# Reading a Helical Minibinder Against a Germin-like Protein

The target is a germin-like protein from *Triticum*, the wheat genus, and the binder is a 91-residue helical minibinder.

Target sequence: MNGFLYKHPSTILASDLKTLLLNHAVRSSANIVTAAEFPGLNTLGMSMARTDIDPYDVVLPHSHPRASEMMFVPSGSVLAAFFDTTGKLFQKRLREGDVFIFPRGLVHFIMNYGLRLATMFSVLSSQNPSVVGITHAMFAPDSDVVEGWWPE

Starting binder sequence: DDDDDDDLNEVFKKILKVMRAVLAIFSATPGNNKSQKKFAKKLKDLIKSMEKDAKKNGKVSEKELEKYKKKFHKIMKKFVDDQDDDDDELD

This is the structural model for those sequences.
Amino acid sequence: MNGFLYKHPSTILASDLKTLLLNHAVRSSANIVTAAEFPGLNTLGMSMARTDIDPYDVVLPHSHPRASEMMFVPSGSVLAAFFDTTGKLFQKRLREGDVFIFPRGLVHFIMNYGLRLATMFSVLSSQNPSVVGITHAMFAPDSDVVEGWWPE
Amino acid sequence: DDDDDDDLNEVFKKILKVMRAVLAIFSATPGNNKSQKKFAKKLKDLIKSMEKDAKKNGKVSEKELEKYKKKFHKIMKKFVDDQDDDDDELD
């Protein structure tokens, strides 16, 4: 290993890349760090998220209209699923070390079917991905746009 | 209806909301296979049991909540195992 912090060792510090913002997790919801917190991400068109899912819990169906998501599972086991544009469900068990992709705009959800906390990190292909929650949209008062999805 | 009751009831409501959301997904998806339909039926039955017990008791105990969590886990794990046994995926 060449610790070649050559010429400008103070230009990039390990603490600049230390993810205090990703070290605090919001359970069963993505904690997304965007270019607002790390300006260097502006040049990459990316953002990063951490999600921790308690046993017996689910990240509810949602989409990222402007971003694809590549998700890595360093710990735990989950079922990852998305619907394609025809409404067909694709699903795959992910275990420690696995990577999965949620294509842009597709509705997806993640279930922790294991007995341990599941942790995953995602890279999203936008500096400012949005989140559209399907359950939230159904509870929005009379949004004319989403009434066919939920049986409530 | 203090802190302890609020915590357990909020966890119970969250789990029930998640289960209902998952049920709705698999009930509405066109072309569900037999494994998905069986999962939805088991989940629907568990939801009904949870709702019945909650109405009868008015509040959920920690023991009951743990029982429901274990049943939910068992249903989910069986579904996942049935889908991924051969590591093949549609594409």
């Amino acid at each position: 290993m060449n610790g070649f912090l050559y010429k400008h060792p103070s230009t990039i510090l390990a603490s600049d890349l230390k993810t205090l913002l990703l070290n605090h997790a919001v359970r069963s919801s993505a904690n997304i760090v965007t270019a607002a917190e790390f300006p260097g991400l502006n040049t990459l068109g990316m953002s990063m998220a951490r999600t921790d899912i308690d046993p017996y819990d689910v990240v509810l169906p949602h989409s990222h209209p402007r971003a694809s998501e590549m998700m890595f599972v360093p710990s735990g086991s989950v079922l990852a699923a998305f619907f394609d544009t025809t409404g067909k469900l694709f699903q795959k068990r992910l275990r420690e070390g696995d990577v999965f992709i949620f294509p842009r705009g597709l509705v997806h959800f993640i279930m922790n079917y294991g007995l341990r906390l599941a942790t995953m990190f995602s890279v999203l292909s936008s500096q400012n991905p949005s989140v559209v929650g399907i359950t939230h949209a159904m509870f929005a008062p009379d949004s004319d746009v989403v009434e066919g999805w939920w049986p409530e | 209806d203090d802190d302890d009751d609020d915590d357990l009831n909020e966890v119970f409501k969250k789990i029930l909301k998640v289960m209902r959301a998952v049920l709705a997904i698999f009930s509405a998806t066109p072309g569900n296979n037999k494994s998905q339909k069986k999962f939805a039926k088991k989940l629907k039955d568990l939801i009904k049991s949870m709702e019945k017990d909650a109405k009868k008791n008015g509040k959920v105990s920690e023991k009951e909540l743990e029982k429901y969590k274990k049943k939910f886990h068992k249903i989910m794990k069986k579904f996942v195992d049935d889908q991924d046994d051969d590591d093949d995926e549609l594409d």

Every structure and every binding outcome below is computed, taken from how a structure prediction model judges the interface, and none has been measured. In each trial, "the parent" means the best design so far.

## Helix 3, beside Tyr56 and Arg93

Trial 1 makes two mutations on the binder's third helix, F72L and D84E. In the parent, Phe72 only grazes the target's Tyr56, while Asp84 lies against the target's Arg93 and forms a salt bridge with it. Affinity after F72L and D84E is predicted to stand about level with that of the parent, which is kept. Leu72 now packs against Tyr56, but Glu84 holds no steady contact, and the binder's Phe79 loses its packing on the target's Gln91. A likely reading is that the gain and the losses roughly cancel.

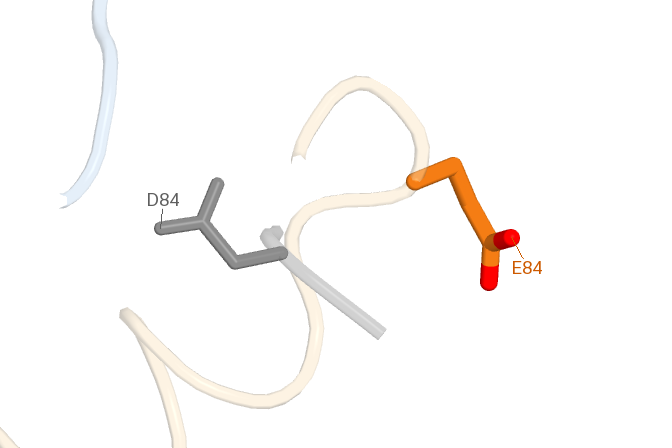
Close-up of D84E with the old binder laid onto the new pose, old side chain gray and new one orange; target residues are blue in these views, but none is close enough to be drawn here. Dashes in these pictures mark polar contacts in a single prediction; a bond that most other predictions lack is treated as absent in the text.

Trial 2 stays on helix 3 with K69Q. Lys69 is another residue that makes only slight contact with the target's Tyr56. K69Q is predicted to be unfavorable for binding, so the parent stands. The model does not settle on a reliable placement for this variant, so there are no new contacts to read, and the old, slight one does not explain the drop.

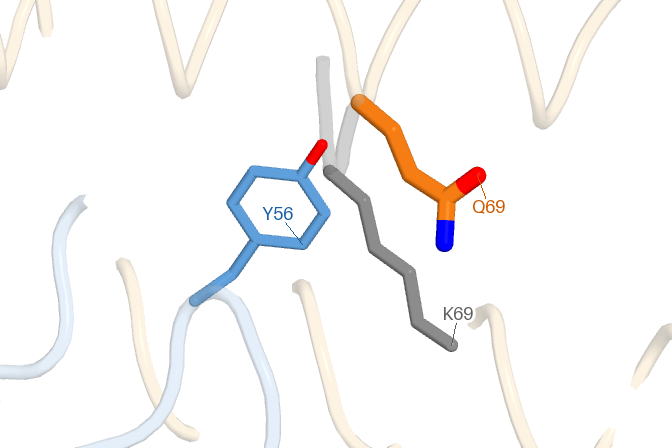
Close-up of K69Q, with the target's Tyr56 drawn.

## Across both helices and the loop after helix 1

Trial 3 pairs V22D on helix 1 with D84E on helix 3. Val22 packs against the target's Met111, and Asp84 again has its salt bridge with Arg93. By the model's reckoning, the V22D and D84E variant is a far weaker binder than the parent, which is retained. No dependable pose emerges. An acidic side chain is a poor match for the greasy Met111, which may be part of the reason, but the two mutations are not tested apart here.

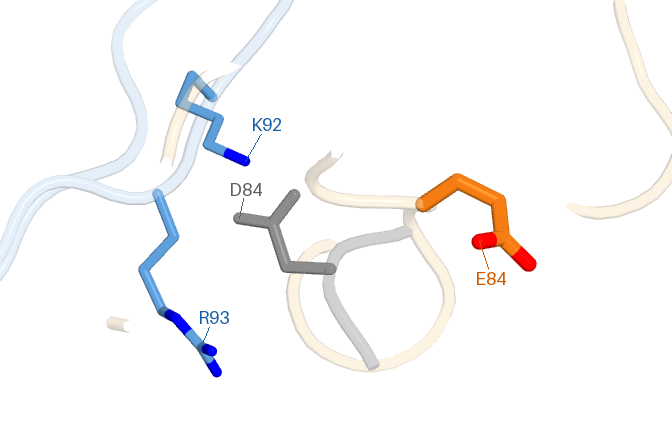
Close-up of D84E, the variant laid onto the earlier design's pose, with the target's Lys92 and Arg93 drawn.

Trial 4 combines T29M, in the loop after helix 1, with F79S on helix 3. Thr29 packs on the target's Phe83, and Phe79 packs on the target's Leu79 and Gln91. It is T29M with F79S that is being evaluated, and the result is predicted to be a much looser binder of the target than the parent, which remains in place. The variant's pose is too uncertain to interpret. Serine is far smaller than phenylalanine, so lost packing at 79 is plausible, though the share owed to T29M is unknown.

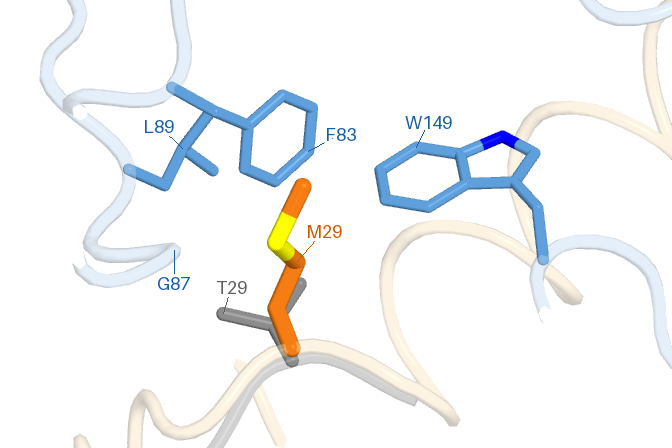
Close-up of T29M, the variant laid onto the earlier design's pose, with the target's Phe83, Gly87, Leu89 and Trp149 drawn.

Trial 5 tests K77V alone, on helix 3. Lys77 has no lasting contact with the target. Grafting K77V onto the parent is predicted to leave its grip on the target about the same, and the mutation is not carried forward. Val77 comes just within reach of the target's Tyr113. So slight a contact probably adds little.

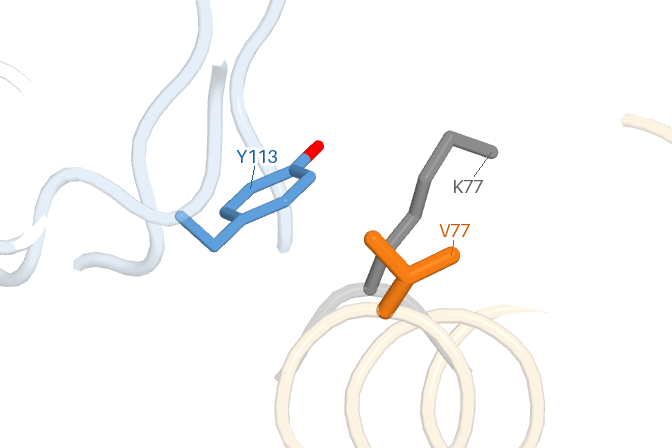
Close-up of K77V, with the target's Tyr113 drawn.

Trial 6 enlarges one side chain and adds a hydroxyl to another: A21L on helix 1 and F72Y on helix 3. Ala21 just reaches the target's Leu60, and Phe72 just reaches Tyr56. Affinity after A21L and F72Y is predicted to stand about level with that of the parent, which is kept. Yet the contacts grow: Leu21 packs on the target's Leu60 and Phe139, Tyr72 packs on Tyr56, and the binder's Ile25 and Thr29 pick up Phe139 and Leu89. Phe79 gives up Leu79. The contacts alone do not explain why this brings no predicted gain.

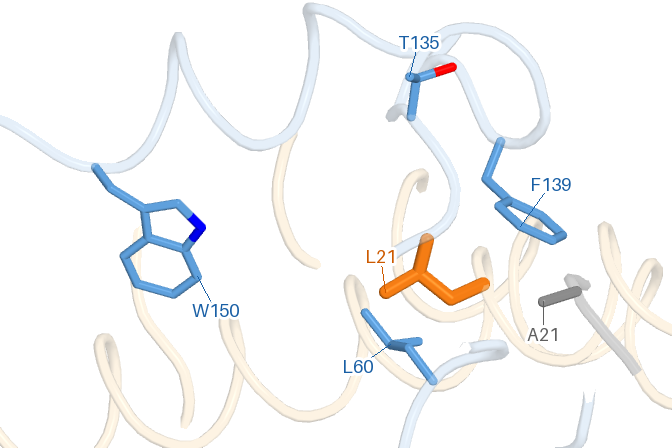
Close-up of A21L, with the target's Leu60, Thr135, Phe139 and Trp150 drawn.

Trial 7 changes K14H on helix 1 and F79T on helix 3. Lys14 forms a salt bridge with the target's Asp57, while Phe79 packs on Leu79 and Gln91. K14H with F79T is predicted to be strongly unfavorable for binding, and the parent stays. Again the model offers no trustworthy pose. Histidine carries positive charge less reliably than lysine, and threonine is much smaller than phenylalanine; either change could contribute, and the trial cannot divide the blame.

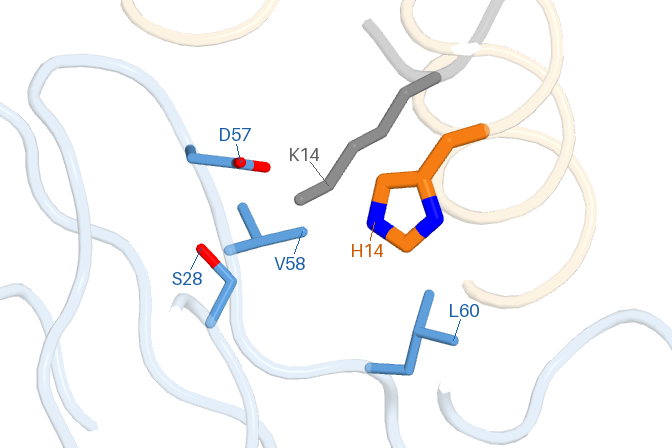
Close-up of K14H, with the target's Ser28, Asp57, Val58 and Leu60 drawn.

## The hydrophobic face of helix 1

Trial 8 joins F26M on helix 1 to E89Q near the binder's C-terminus. Phe26 packs against the target's Leu89 and Phe109; Glu89 of the binder has no steady partner. By the model's reckoning, the F26M and E89Q variant is a weaker binder than the parent, which is retained. The new side chains cannot be placed with confidence. Methionine is hydrophobic but lacks an aromatic ring, which may matter beside Phe109, though E89Q is not ruled out.

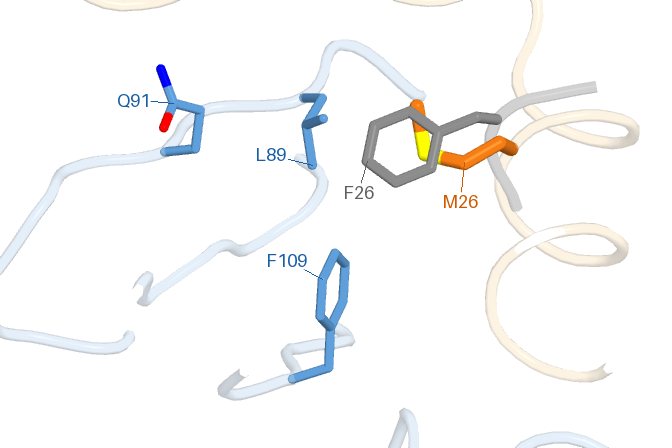
Close-up of F26M, with the target's Leu89, Gln91 and Phe109 drawn.

Trial 9 alters two neighbors, A24E and I25V. Ala24 has no steady contact with the target, whereas Ile25 packs on the target's Pro61, Phe83 and Phe109. It is A24E with I25V that is being evaluated, and the result is predicted to be a far looser binder of the target than the parent, which holds its place. No reliable pose is available. I25V is a small trim, while A24E brings both bulk and charge to a hydrophobic surface, so the glutamate is the likelier problem, but only by inference.

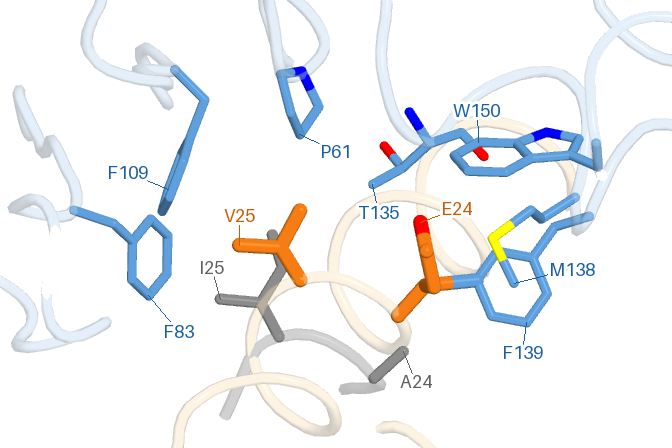
Close-up of I25V and A24E, with the target's Pro61, Phe83, Phe109, Thr135, Met138, Phe139 and Trp150 drawn.

## The loop at Gly87 and the middle of helix 3

Trial 10 brings P30K in the loop and M76Q on helix 3. Pro30 lightly touches the target's Gly87, and Met76 packs on the target's Met111 and Tyr113. Grafting P30K and M76Q onto the parent is predicted to improve its grip on the target, so both are carried forward in a new parent. Lys30 lightly touches Thr86 as well as Gly87, and Gln76 keeps both of the old methionine's partners. The pose shifts, and the binder's His73 loses its packing on Tyr56. These modest changes do not account for the gain, nor show which mutation supplies it.

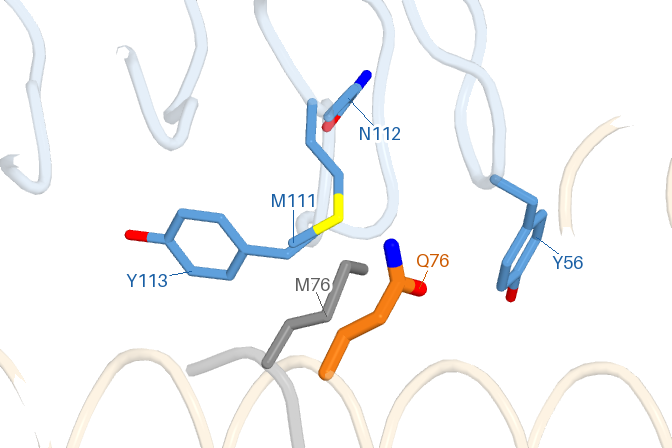
Close-up of M76Q, with the target's Tyr56, Met111, Asn112 and Tyr113 drawn.

## The phenylalanines of helix 1

Trial 11 is F12L, near the start of helix 1. In the new parent, Phe12 packs on the target's Trp149 and Trp150. Affinity after F12L is predicted to stand below that of the parent, which is kept. Leu12 holds no steady contact, the pose shifts, and Lys14 loses salt bridges with the target's Asp54 and Asp57, while His73 regains Tyr56. Leucine is smaller and has no ring to set against the tryptophans, a likely part of the cost.

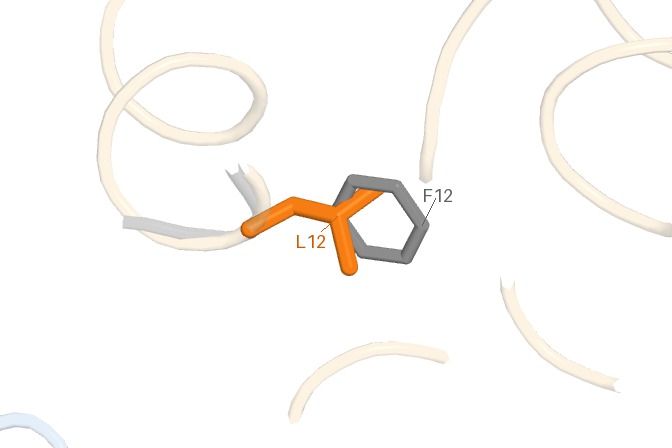
Close-up of F12L, the old binder laid onto the new pose, with no target residue close enough to be drawn.

Trial 12 returns to position 26, this time with F26V alone. Phe26 still packs on the target's Leu89 and Phe109. F26V is predicted to be strongly unfavorable for binding, and the parent is unchanged. Val26 keeps no steady contact. The pose shifts: Ile25 gains Phe83, Thr29 trades Phe83 for Leu89, and Lys30 gains a backbone-to-backbone hydrogen bond with Gly87, while Lys14 loses its salt bridge with Asp54. These gains evidently do not compensate, probably because valine is too small to replace the aromatic ring.

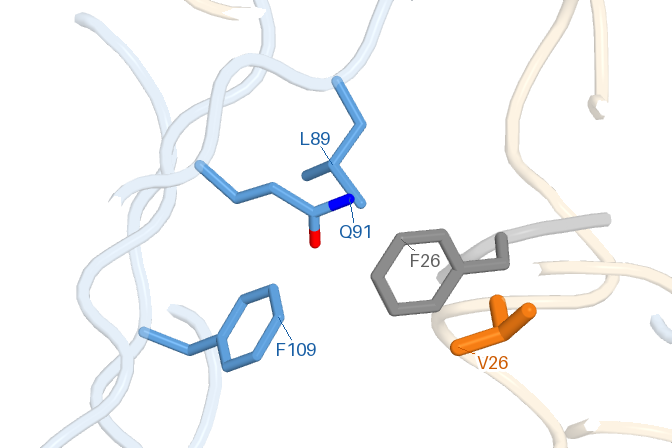
Close-up of F26V, with the target's Leu89, Gln91 and Phe109 drawn.

## Helix 3 along the target's strands

Trial 13 makes Q83M on helix 3 and D91N at the last residue. Gln83 packs on the target's Gln91 and hydrogen-bonds to it; Asp91 of the binder touches nothing steadily. By the model's reckoning, the Q83M and D91N variant is a stronger binder than the parent, and both mutations pass into the new parent. Met83 packs across the target's Leu79, Gln91, Lys92 and Arg93, while Asn91 remains without a steady contact. Elsewhere, Ile25 gains Phe83, Thr29 gains Leu89, and the backbone of Lys30 bonds to that of Gly87; Lys14 loses Asp54 and Val80 loses Leu79. The broader packing of a long, flexible methionine is a plausible source of the gain, although D91N is not separated from it.

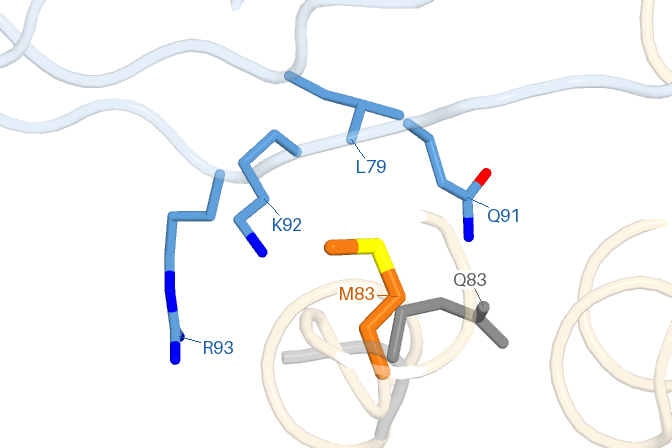
Close-up of Q83M, with the target's Leu79, Gln91, Lys92 and Arg93 drawn.

Trial 14 revisits position 72 with F72L, alongside E89D. Phe72 now packs properly on the target's Tyr56, and Glu89 of the binder has no steady contact. It is F72L with E89D that is being evaluated, and the result is predicted to be a looser binder of the target than the parent, which stays. Leu72 still packs on Tyr56, and Asp89 slightly touches the target's Phe90. Ile25 loses Phe83 and Lys30 loses its backbone bond to Gly87; those losses may explain the drop better than anything at position 72.

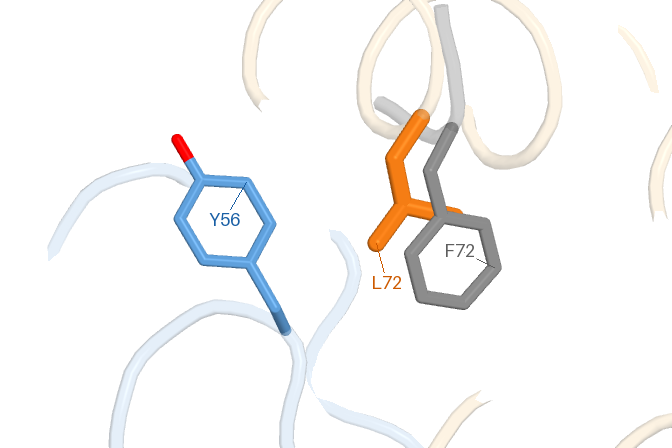
Close-up of F72L, with the target's Tyr56 drawn.

Trial 15 cuts two side chains back to alanine, K69A and D81A. Lys69 packs on the target's Tyr56, and Asp81 forms a salt bridge with Arg93. Grafting K69A and D81A onto the parent is predicted to loosen its grip on the target, and neither is carried forward. Ala69 still packs on Tyr56, but Ala81 has no steady contact. The pose shifts, and the binder's Ile15 gains the target's Leu21. Losing the charge pairing with Arg93 is the more visible cost, though the mutations came together.

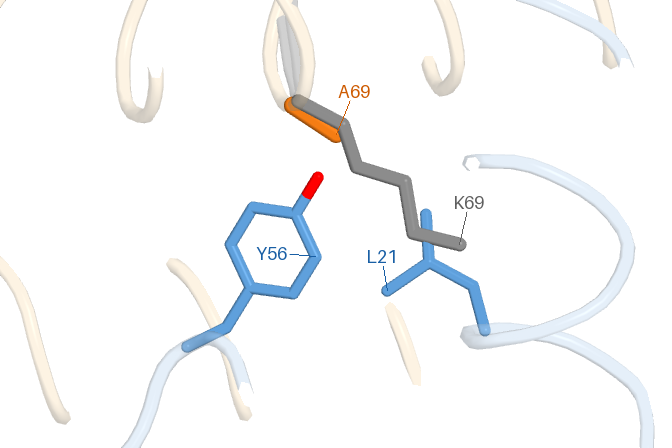
Close-up of K69A, the old binder laid onto the new pose, with the target's Leu21 and Tyr56 drawn.

Trial 16 tests F79H alone. In this parent, Phe79 makes only glancing contact with the target's Leu79 and Gln91. Affinity after F79H is predicted to stand above that of the parent, and the mutation is carried forward. His79 hydrogen-bonds to Gln91, and Ile15 now packs on Tyr56. Histidine probably suits this spot by keeping a ring while adding polarity, which the small serine and threonine of earlier trials could not do.

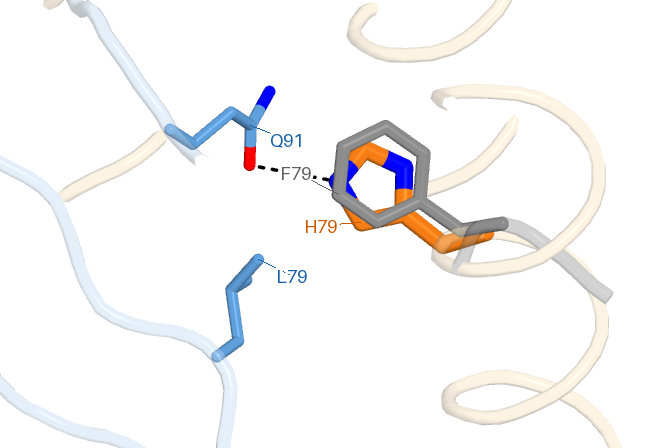
Close-up of F79H, with the target's Leu79 and Gln91 drawn.

## The middle of helix 1

Trial 17 pairs K17E with A21S. Lys17 has no steady contact with the target, and Ala21 lightly touches Leu60. K17E with A21S is predicted to be strongly unfavorable for binding, so the parent stands. Glu17 still has no steady contact and Ser21 touches Leu60 as lightly as before; the one listed loss is Ile15's packing on Tyr56. That seems too little to explain so large a drop.

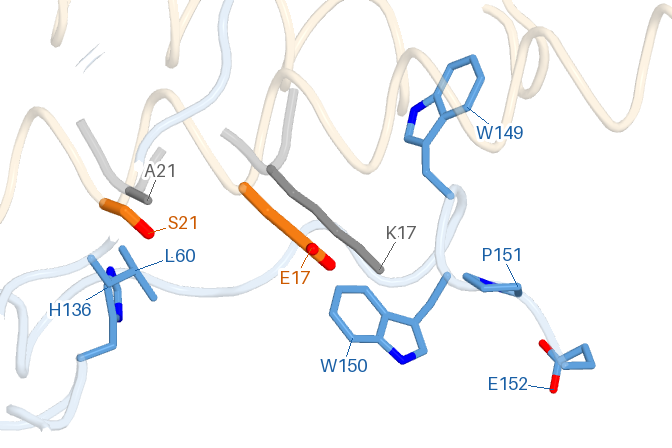
Close-up of A21S and K17E, with the target's Leu60, His136, Trp149, Trp150, Pro151 and Glu152 drawn.

## What this target wants from a binder

The best design is the one from trial 16, carrying P30K, M76Q, Q83M, D91N and F79H. It is predicted to bind far better than the start.

Final binder sequence: DDDDDDDLNEVFKKILKVMRAVLAIFSATKGNNKSQKKFAKKLKDLIKSMEKDAKKNGKVSEKELEKYKKKFHKIQKKHVDDMDDDDDELN

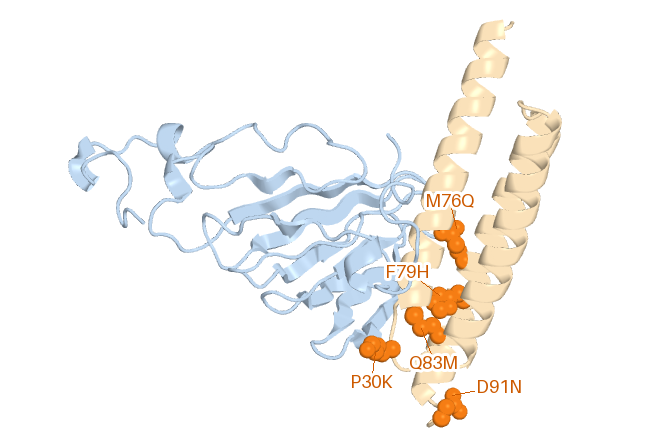
The whole final complex, target pale blue and binder pale orange, with the side chains that differ from the start shown as orange spheres.

The predictions favor a hydrophobic helix 1. Val22 meets the target's Met111, Ile25 sits among Pro61, Phe83 and Phe109, and Phe26 covers Leu89 and Phe109. Position 26 has the clearest lesson: it wants the phenylalanine, since valine alone costs a great deal. Acidic residues at 22 and 24 are best avoided, though each was tried only with a partner mutation. Lys14 suits the acidic Asp57, again with the doubt of a paired test.

Helix 3 needs more varied chemistry. Near Tyr56, Phe72 and Lys69 provide packing, but replacements at 72 gave mixed results. Gln76 can sit against Met111 and Tyr113. At 79, histidine is favored for its hydrogen bond to Gln91, while small serine and threonine appeared only in much weaker pairs. At 83, a long hydrophobic methionine spans Leu79 to Arg93.

The target's basic patch calls for acidic partners: Asp81 and Asp84 pair with Arg93, and Asp87 with Lys92. Removing Asp81's charge coincided with a loss, whereas lengthening Asp84 to glutamate was tolerated in one pairing and not in another. Finally, contact counts are not the whole story: added bulk at 21 brought no predicted gain, and K17E with A21S did great predicted harm while barely changing the contacts.